An arginine on a strand stands out at this mostly helical site on the glycerol operon regulatory protein from Nesterenkonia. The binder facing it is an antibody Fv.

The target sequence, possibly one domain of the protein: MQSVDRALEILEVIHAHGGQLSLSELATQTGLPAPTAHRLLRTMIAKGYIRQLANRSYCLGEKLILLGEAAAARA

The starting design: VH: EVQLVESGGGLIQPGGSLRLSCVVSGFTISKYSMSWIRQAPGKGLEWVSVINNKGQIHYADSVKGRFTISRDSSQNTLYLQMNSLRAEDTAVYYCARVIYGFDAWGQGTLVTVSS VL: DIQMTQSPSPLSASVGDRVTITCQASQDIVNVVNWYQQKPGKAPKLLIHDADRLEAGVPSRFSGSGSGTDFTFTISSLQPEDIATYYCQQNFDYPSTFGGGTKVEIK

Predicted complex (target, then binder):
């Protein structure tokens, strides 16, 4: 349960702060230790929910577009 | 303008207590992580404690159990309650805002612990 | 705890010299390293965050690089106002820790 809450918060924090944040910003904003945030980010990148930019910041990944389209189609 | 102003430092005997205050302006204290950092005379910087925007608290091992960080959002003030003070706690104490690192600092307040 | 080993300390250089300061972390800290300048009697000032990001208003002669365990801070052309002590800091894991500092003096 905690891991799901934390992963969802990472997505929401990125959205709320202009679409990209660094590891240090994500840790600060979520209150997670940076090692914990980093492990979650790597998993979310592997699953397509997060993408790392060339400047090392993190943004929302393409998987969210696909999920959003599926959700919108049922409205 | 972002400002942080520490107060409450002074001369105290070992075993004594002091409470440091840091009044901030230009931002809302509860929306950021806030930290205390100290510097012994002629020495380097040492992180002491943090309280984050979710109210989670961490301490350096050297002060754990003796120091308590807190904040008062209505007065926009950060505190450090220092109990059971030791000579090695002698330092200038800075409060700082935390975004990426310590992006805004106060001027510091000197605590001297000596017999 | 993560140790930050900073070198050199101290450092003497002439105006216009390229100055290089290094920090080595005792474990991988990704890029969560910050650099501070402290002048005598003053609070530290954040110059660079996350290894290579310049803070607003910081002159472009200051730069940083590195990832993992090895980090570098550079002043491309030393100016008289750059006389200060410089500190690296990891903010990757608690407790946050600083390097020992590098006092930069003009010859």
């Amino acid at each position: 349960m905690q891991s799901v809450d934390r992963a969802l918060e990472i997505l929401e924090v990125i959205h709320a702060h202009g679409g990209q944040l660094s590891l240090s910003e994500l840790a600060t904003q979520t209150g997670l230790p940076a090692p914990t945030a980093h492990r979650l980010l790597r998993t979310m990148i592997a699953k397509g929910y997060i993408r790392q930019l060339a400047n090392r910041s993190y943004c929302l990944g393409e998987k969210l577009i696909l999920l959003g389209e599926a959700a919108a189609a049922r409205a | 303008e972002v400002q942080l102003v520490e107060s409450g430092g002074g001369l105290i005997q070992p075993g004594g207590s002091l409470r440091l205050s840091c009044v901030v302006s230009g931002f809302t204290i509860s929306k950021y992580s806030m930290s205390w950092i100290r510097q012994a005379p002629g020495k380097g910087l040492e992180w002491v404690s943090v309280i984050n925007n979710k109210g989670q608290i961490h301490y350096a091992d050297s002060v754990k159990g003796r120091f308590t960080i807190s904040r008062d959002s209505s007065q926009n003030t950060l505190y450090l309650q220092m109990n059971s003070l030791r000579a090695e706690d002698t330092a200038v104490y800075y409060c700082a805002r935390v975004i990426y690192g310590f992006d805004a600092w106060g001027q510091g307040t000197l605590v001297t612990v000596s017999s | 705890d993560i140790q930050m080993t900073q070198s050199p300390s101290p450092l003497s250089a002439s105006v216009g010299d390229r100055v290089t300061i290094t920090c080595q972390a005792s474990q991988d800290i990704v890029n969560v390293v910050n650099w501070y300048q402290q002048k005598p009697g003053k609070a530290p000032k954040l110059l660079i965050h996350d290894a290579d990001r310049l803070e607003a208003g910081v002159p472009s002669r200051f730069s940083g690089s590195g990832s993992g365990t090895d980090f570098t801070f550079t002043i491309s052309s030393l100016q008289p106002e750059d006389i200060a002590t410089y500190y690296c800091q990891q903010n990757f894991d608690y407790p946050s820790t600083f390097g020992g500092g590098t006092k930069v003096e003009i010859k």

Nothing here is measured: every structure and outcome is a computed prediction. Numbering is sequential along each chain, binder residues carry VH or VL, and each step mutates the reference, the best design so far.

Is predicted binding gained or reduced with VH Q56N + VH V98N + VL D50Y? VH Gln56 and Val98 graze target Gly31 and Thr28, while VL Asp50 hydrogen-bonds to target Ser22 and Ser24. Reduced. The tyrosine lies against target Ser22, Leu23, Ser24 and Arg56, but that packing probably fails to replace the lost serine bonds. The VH mutations may also contribute.

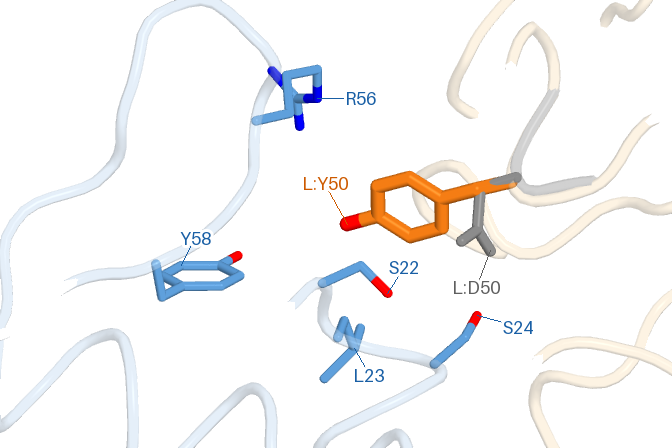
VL D50Y, old side chain gray and new orange, with target Ser22, Leu23, Ser24, Arg56 and Tyr58 in blue. The close-ups each come from a single predicted structure, whose polar contacts are dashed; the description keeps to bonds found in a majority of the models.

Would VH N53S + VH K54H + VL F92P be a gain or a loss? VH Asn53 brushes target Thr28 and Gln29, VH Lys54 salt-bridges Glu9 and touches Thr30, and VL Phe92 covers Leu23, Ala34 and Pro35. A large predicted loss. No reliable complex emerges, perhaps because a charge pair and an aromatic contact go together.

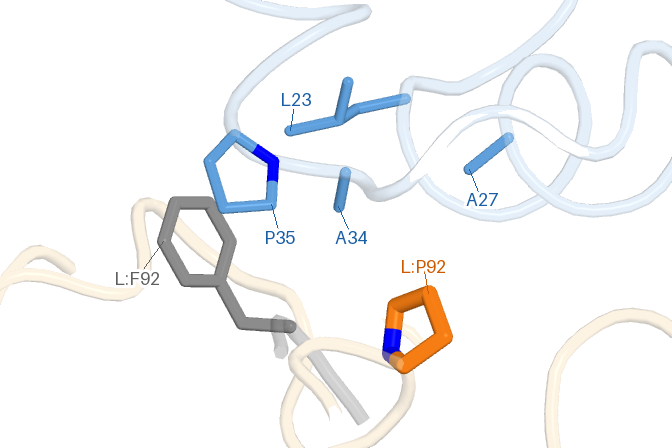
VL F92P overlaid on the reference pose, with target Leu23, Ala27, Ala34 and Pro35.

Where does VL D50Q + D52E + F92Y stand against the reference? Besides the serine-binding aspartate and the phenylalanine, this replaces VL Asp52, which salt-bridges target Arg56. Far behind, as computed, with no dependable placement. Even these conservative mutations may disturb closely spaced contacts.

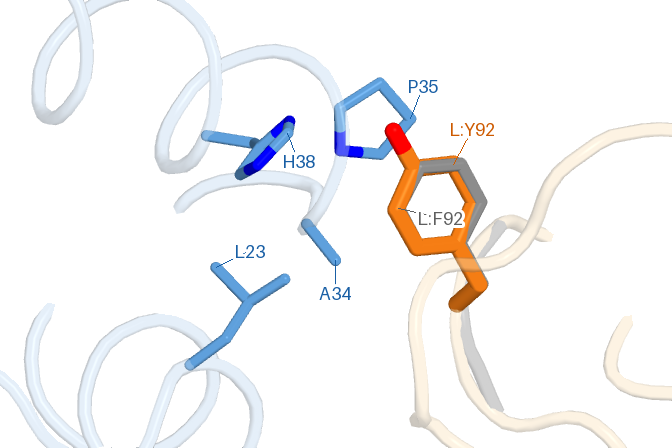
VL F92Y overlaid on the reference pose, with target Leu23, Ala34, Pro35 and His38.

Is predicted binding gained or reduced with VL D50P alone, replacing the partner of target Ser22 and Ser24? Sharply reduced, and the pose becomes uncertain. Proline's side chain cannot accept hydrogen bonds, and its ring may also distort the loop.

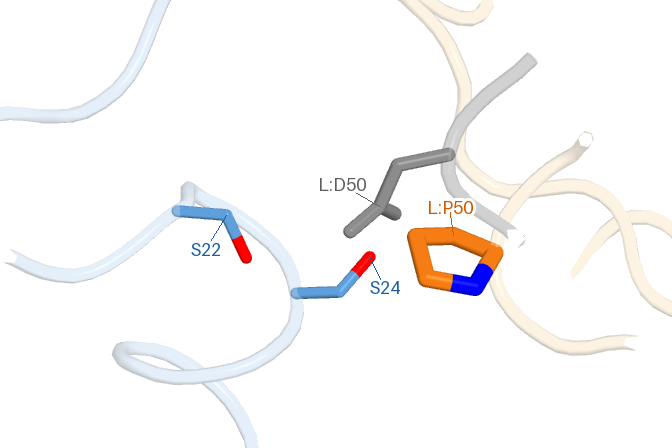
VL D50P with target Ser22 and Ser24.

Would VL V30R + D50P + F92L be a gain or a loss? VL Val30 rests on target Leu23 and His38, while the other positions meet the serines and the Leu23, Ala34 and Pro35 patch. A large predicted loss, without a settled pose. The proline alone could account for it, so the others are hard to judge.

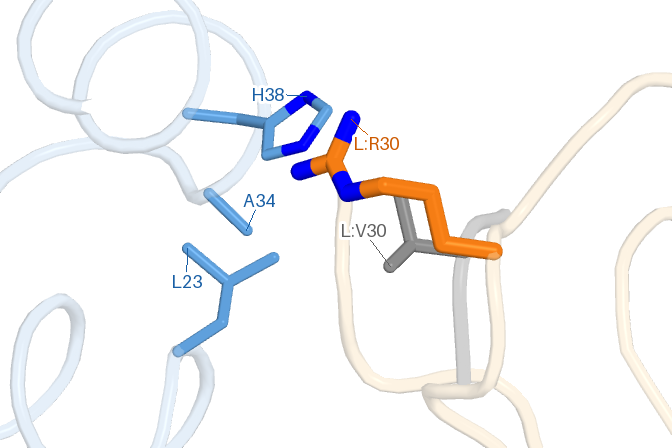
VL V30R overlaid on the reference pose, with target Leu23, Ala34 and His38.

Where does VL V32K stand, given that the valine sits against target Leu23? Far behind the reference in predicted binding. No convincing arrangement appears, plausibly because a long, charged side chain fits poorly into a small hydrophobic contact.

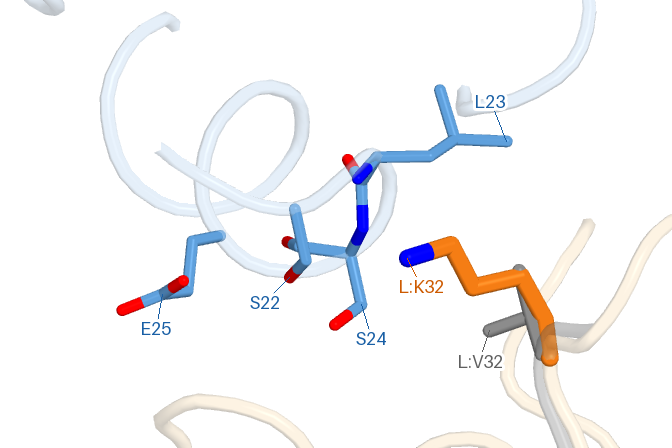
VL V32K overlaid on the reference pose, with target Ser22, Leu23, Ser24 and Glu25.

Is predicted binding gained or reduced with VH K54E + VH Y100K + VL N31H? The lysine pairs with target Glu9, the tyrosine leans on Glu25, and the asparagine touches Arg56. Greatly reduced, with no trustworthy pose. Repulsion between the new glutamate and target Glu9 is one likely cause, though it is not tested alone.

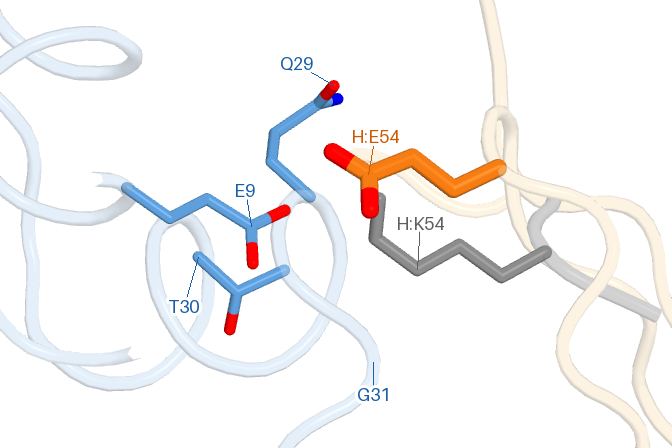
VH K54E with target Glu9, Gln29, Thr30 and Gly31.

Would VH I99R be a gain or a loss? This CDR-H3 isoleucine hydrogen-bonds through its backbone to target Thr28. A predicted gain, and the new reference. The backbone bond stays, although VL Asp50 now sits near the like charge of target Glu25. These contacts do not explain the gain, but a positive charge may suit the acidic neighborhood.

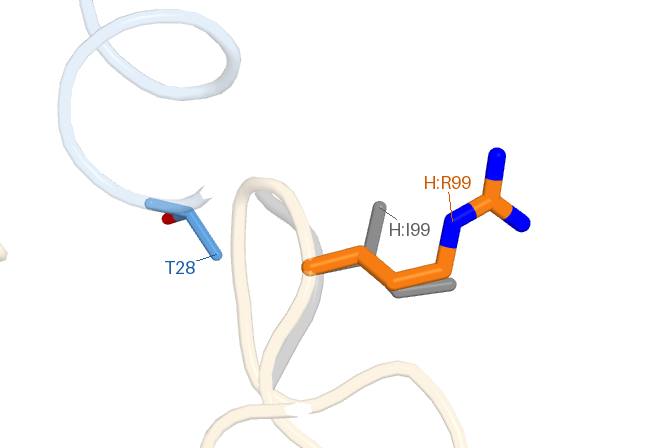
VH I99R with target Thr28.

Where does VL N31D + R53K + F92W stand? In the reference, VL Asn31 touches target Arg56, VL Arg53 hydrogen-bonds to Ser57, and VL Phe92 covers Leu23, Ala34 and Pro35. Ahead in predicted binding, so all three are carried forward.

The aspartate adds a salt bridge to target Arg56. The lysine bonds to the backbone of target Asn55, though close to Arg56's positive charge, and the tryptophan extends the packing to His38. Charge pairing and a broader ring are both plausible reasons, but this step cannot separate them.

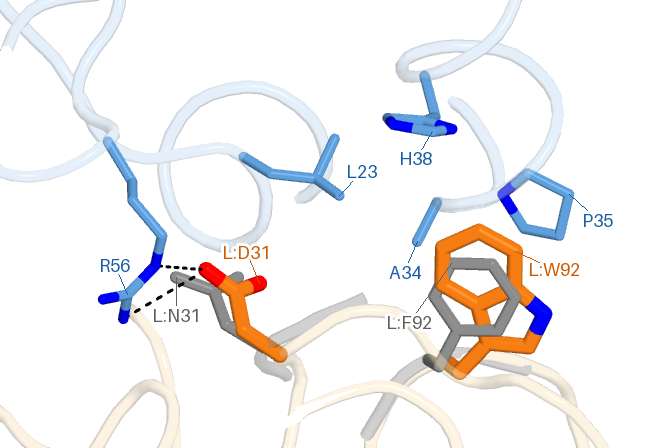
VL F92W and N31D with target Leu23, Ala34, Pro35, His38 and Arg56.

Is predicted binding gained or reduced with VL V30L + D31Q + W92S? The valine touches target Leu23, the aspartate pairs with Arg56, and the tryptophan spans the hydrophobic patch. Heavily reduced. The leucine meets target His38, the glutamine hydrogen-bonds to Arg56, and the serine makes a backbone bond with Ala34. These seem poor substitutes for the salt bridge and ring.

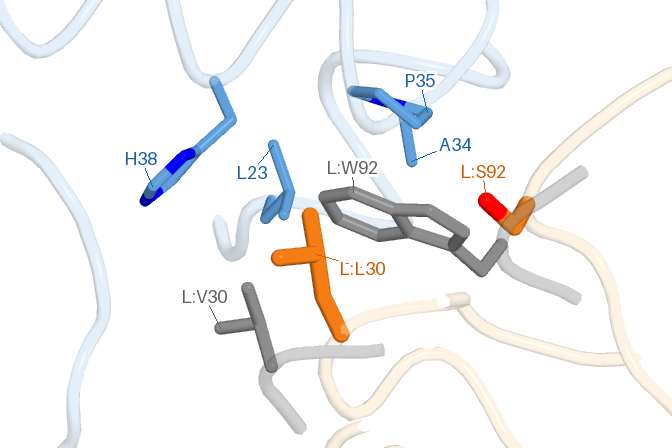
VL W92S and V30L with target Leu23, Ala34, Pro35 and His38.

Would VL Y94T, at a CDR-L3 position with no lasting target contact, be a gain or a loss? Neither: predicted binding is about the same, and the reference stays. The threonine also makes no consistent contact, which probably explains the indifference.

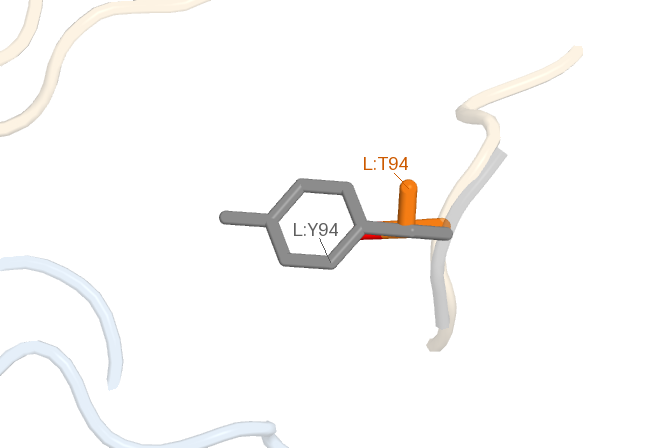
VL Y94T, with no target residue near enough to draw.

Where does VH R99I + VL D31N + VL W92F stand? In the current reference, the arginine salt-bridges target Glu25 as well as bonding to Thr28, the aspartate pairs with Arg56, and the tryptophan reaches His38. Far behind, by prediction. The restored residues lose those salt bridges and the ring's reach to His38. Since VL Lys53 remains, it seems insufficient alone to explain the earlier progress.

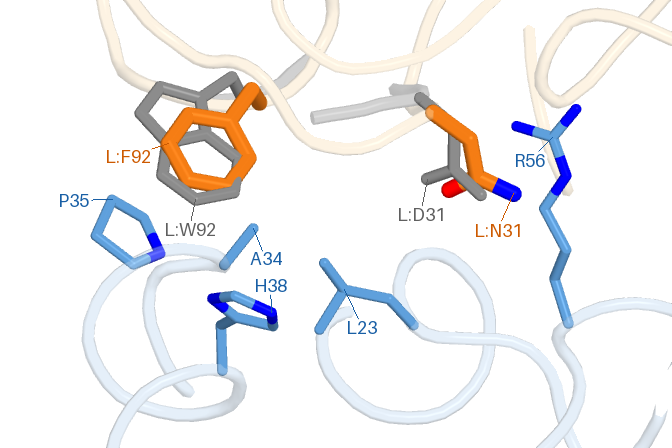
VL W92F and D31N with target Leu23, Ala34, Pro35, His38 and Arg56.

Is predicted binding gained or reduced with VH V98I, where the valine only skims target Thr28? Neither; it is essentially unchanged, and valine stays. Isoleucine skims the same residue, so its extra carbon apparently finds little to do.

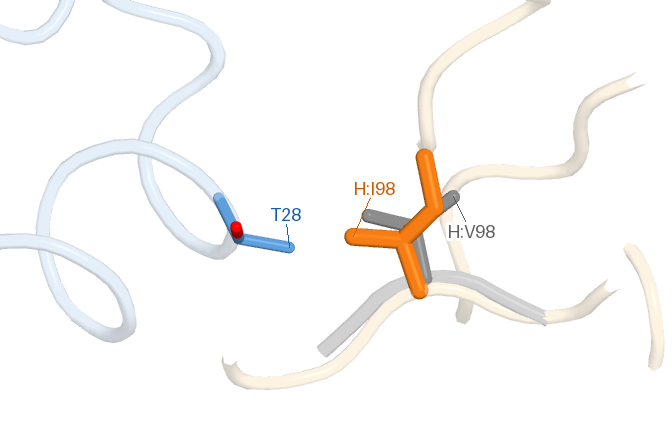
VH V98I with target Thr28.

Would VH R99N + VH Y100L + VL D50L be a gain or a loss? Both VH residues engage target Glu25, while VL Asp50 bonds to the serines and, through its backbone, Arg56. A large predicted loss, with no credible pose. Removing charged partners from both chains is a likely reason.

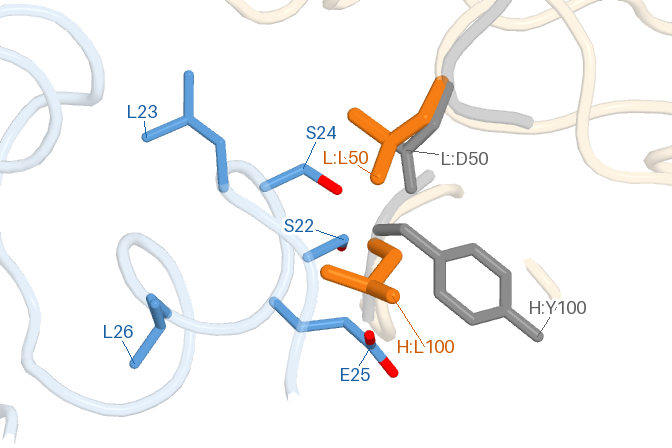
VL D50L and VH Y100L overlaid on the reference pose, with target Ser22 through Leu26.

Where does VL W92S alone stand, replacing the ring over target Leu23, Ala34, Pro35 and His38? Far behind the reference in predicted binding. Serine bonds backbone to backbone with target Ala34, but the ring's packing disappears, along with VH contacts to Thr28, Gln29 and Thr30. The tryptophan may help seat the whole Fv.

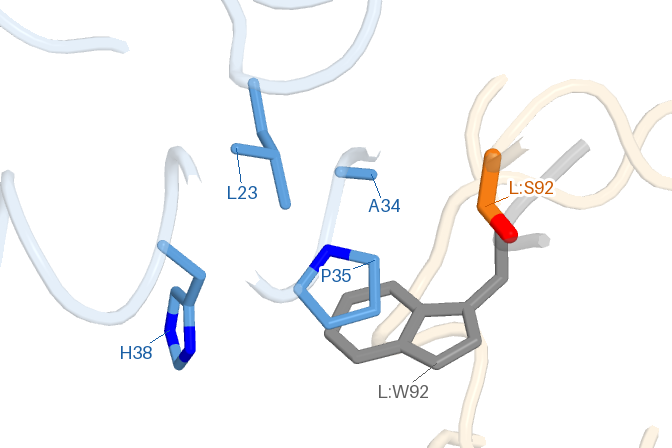
VL W92S with target Leu23, Ala34, Pro35 and His38.

Is predicted binding gained or reduced with VL V33F, at a CDR-L1 position without a stable target contact? Gained, and the mutation is kept. The phenylalanine makes no stable contact either, but neighboring VL Val32 now also touches target Ser24. The effect may be indirect, through a shift in the loop.

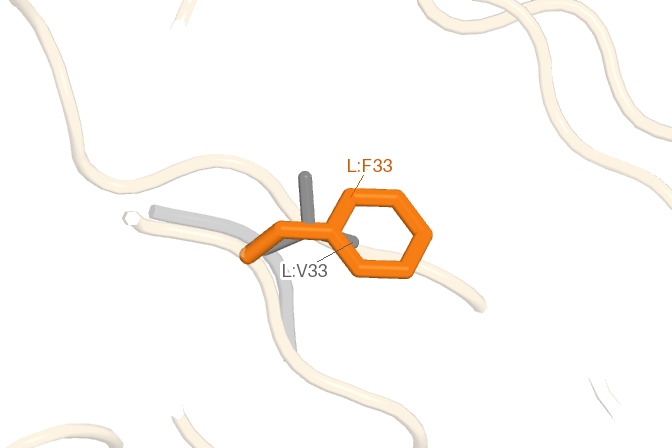
VL V33F, with no target residue near enough to draw.

The best design overall carries VH I99R and VL N31D + V33F + R53K + F92W, and is predicted to bind far better than the start.

Its sequence: VH: EVQLVESGGGLIQPGGSLRLSCVVSGFTISKYSMSWIRQAPGKGLEWVSVINNKGQIHYADSVKGRFTISRDSSQNTLYLQMNSLRAEDTAVYYCARVRYGFDAWGQGTLVTVSS VL: DIQMTQSPSPLSASVGDRVTITCQASQDIVDVFNWYQQKPGKAPKLLIHDADKLEAGVPSRFSGSGSGTDFTFTISSLQPEDIATYYCQQNWDYPSTFGGGTKVEIK

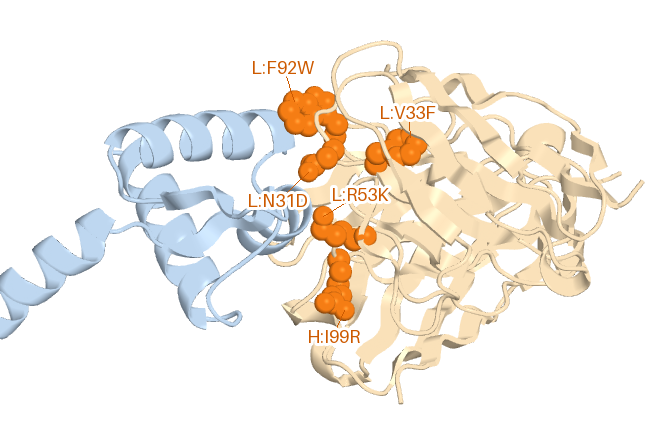
The final complex, target pale blue and binder pale orange, with side chains that differ from the start as orange spheres.

For this target, the predictions favor tryptophan at VL 92 over target Ala34, Pro35 and His38, aspartate at VL 50 for Ser22 and Ser24, and small hydrophobic residues at VL 30 and 32 against Leu23. They also favor complementary charges: aspartates at VL 31 and 52 around target Arg56, lysine at VH 54 for Glu9, and arginine at VH 99, although its bridge to Glu25 is absent from the final model. Phenylalanine at VL 33 appears to help from behind the interface.

Single mutations support the choices at VL 32, 33, 50 and 92 and VH 99; the rest lean on modelled contacts and combined mutations. VL 94 and VH 98 tolerate the single changes tried. The predictions argue against shrinking VL 92, putting lysine at VL 32, giving up the aspartate at VL 50 or, less certainly, facing target Glu9 with another acid.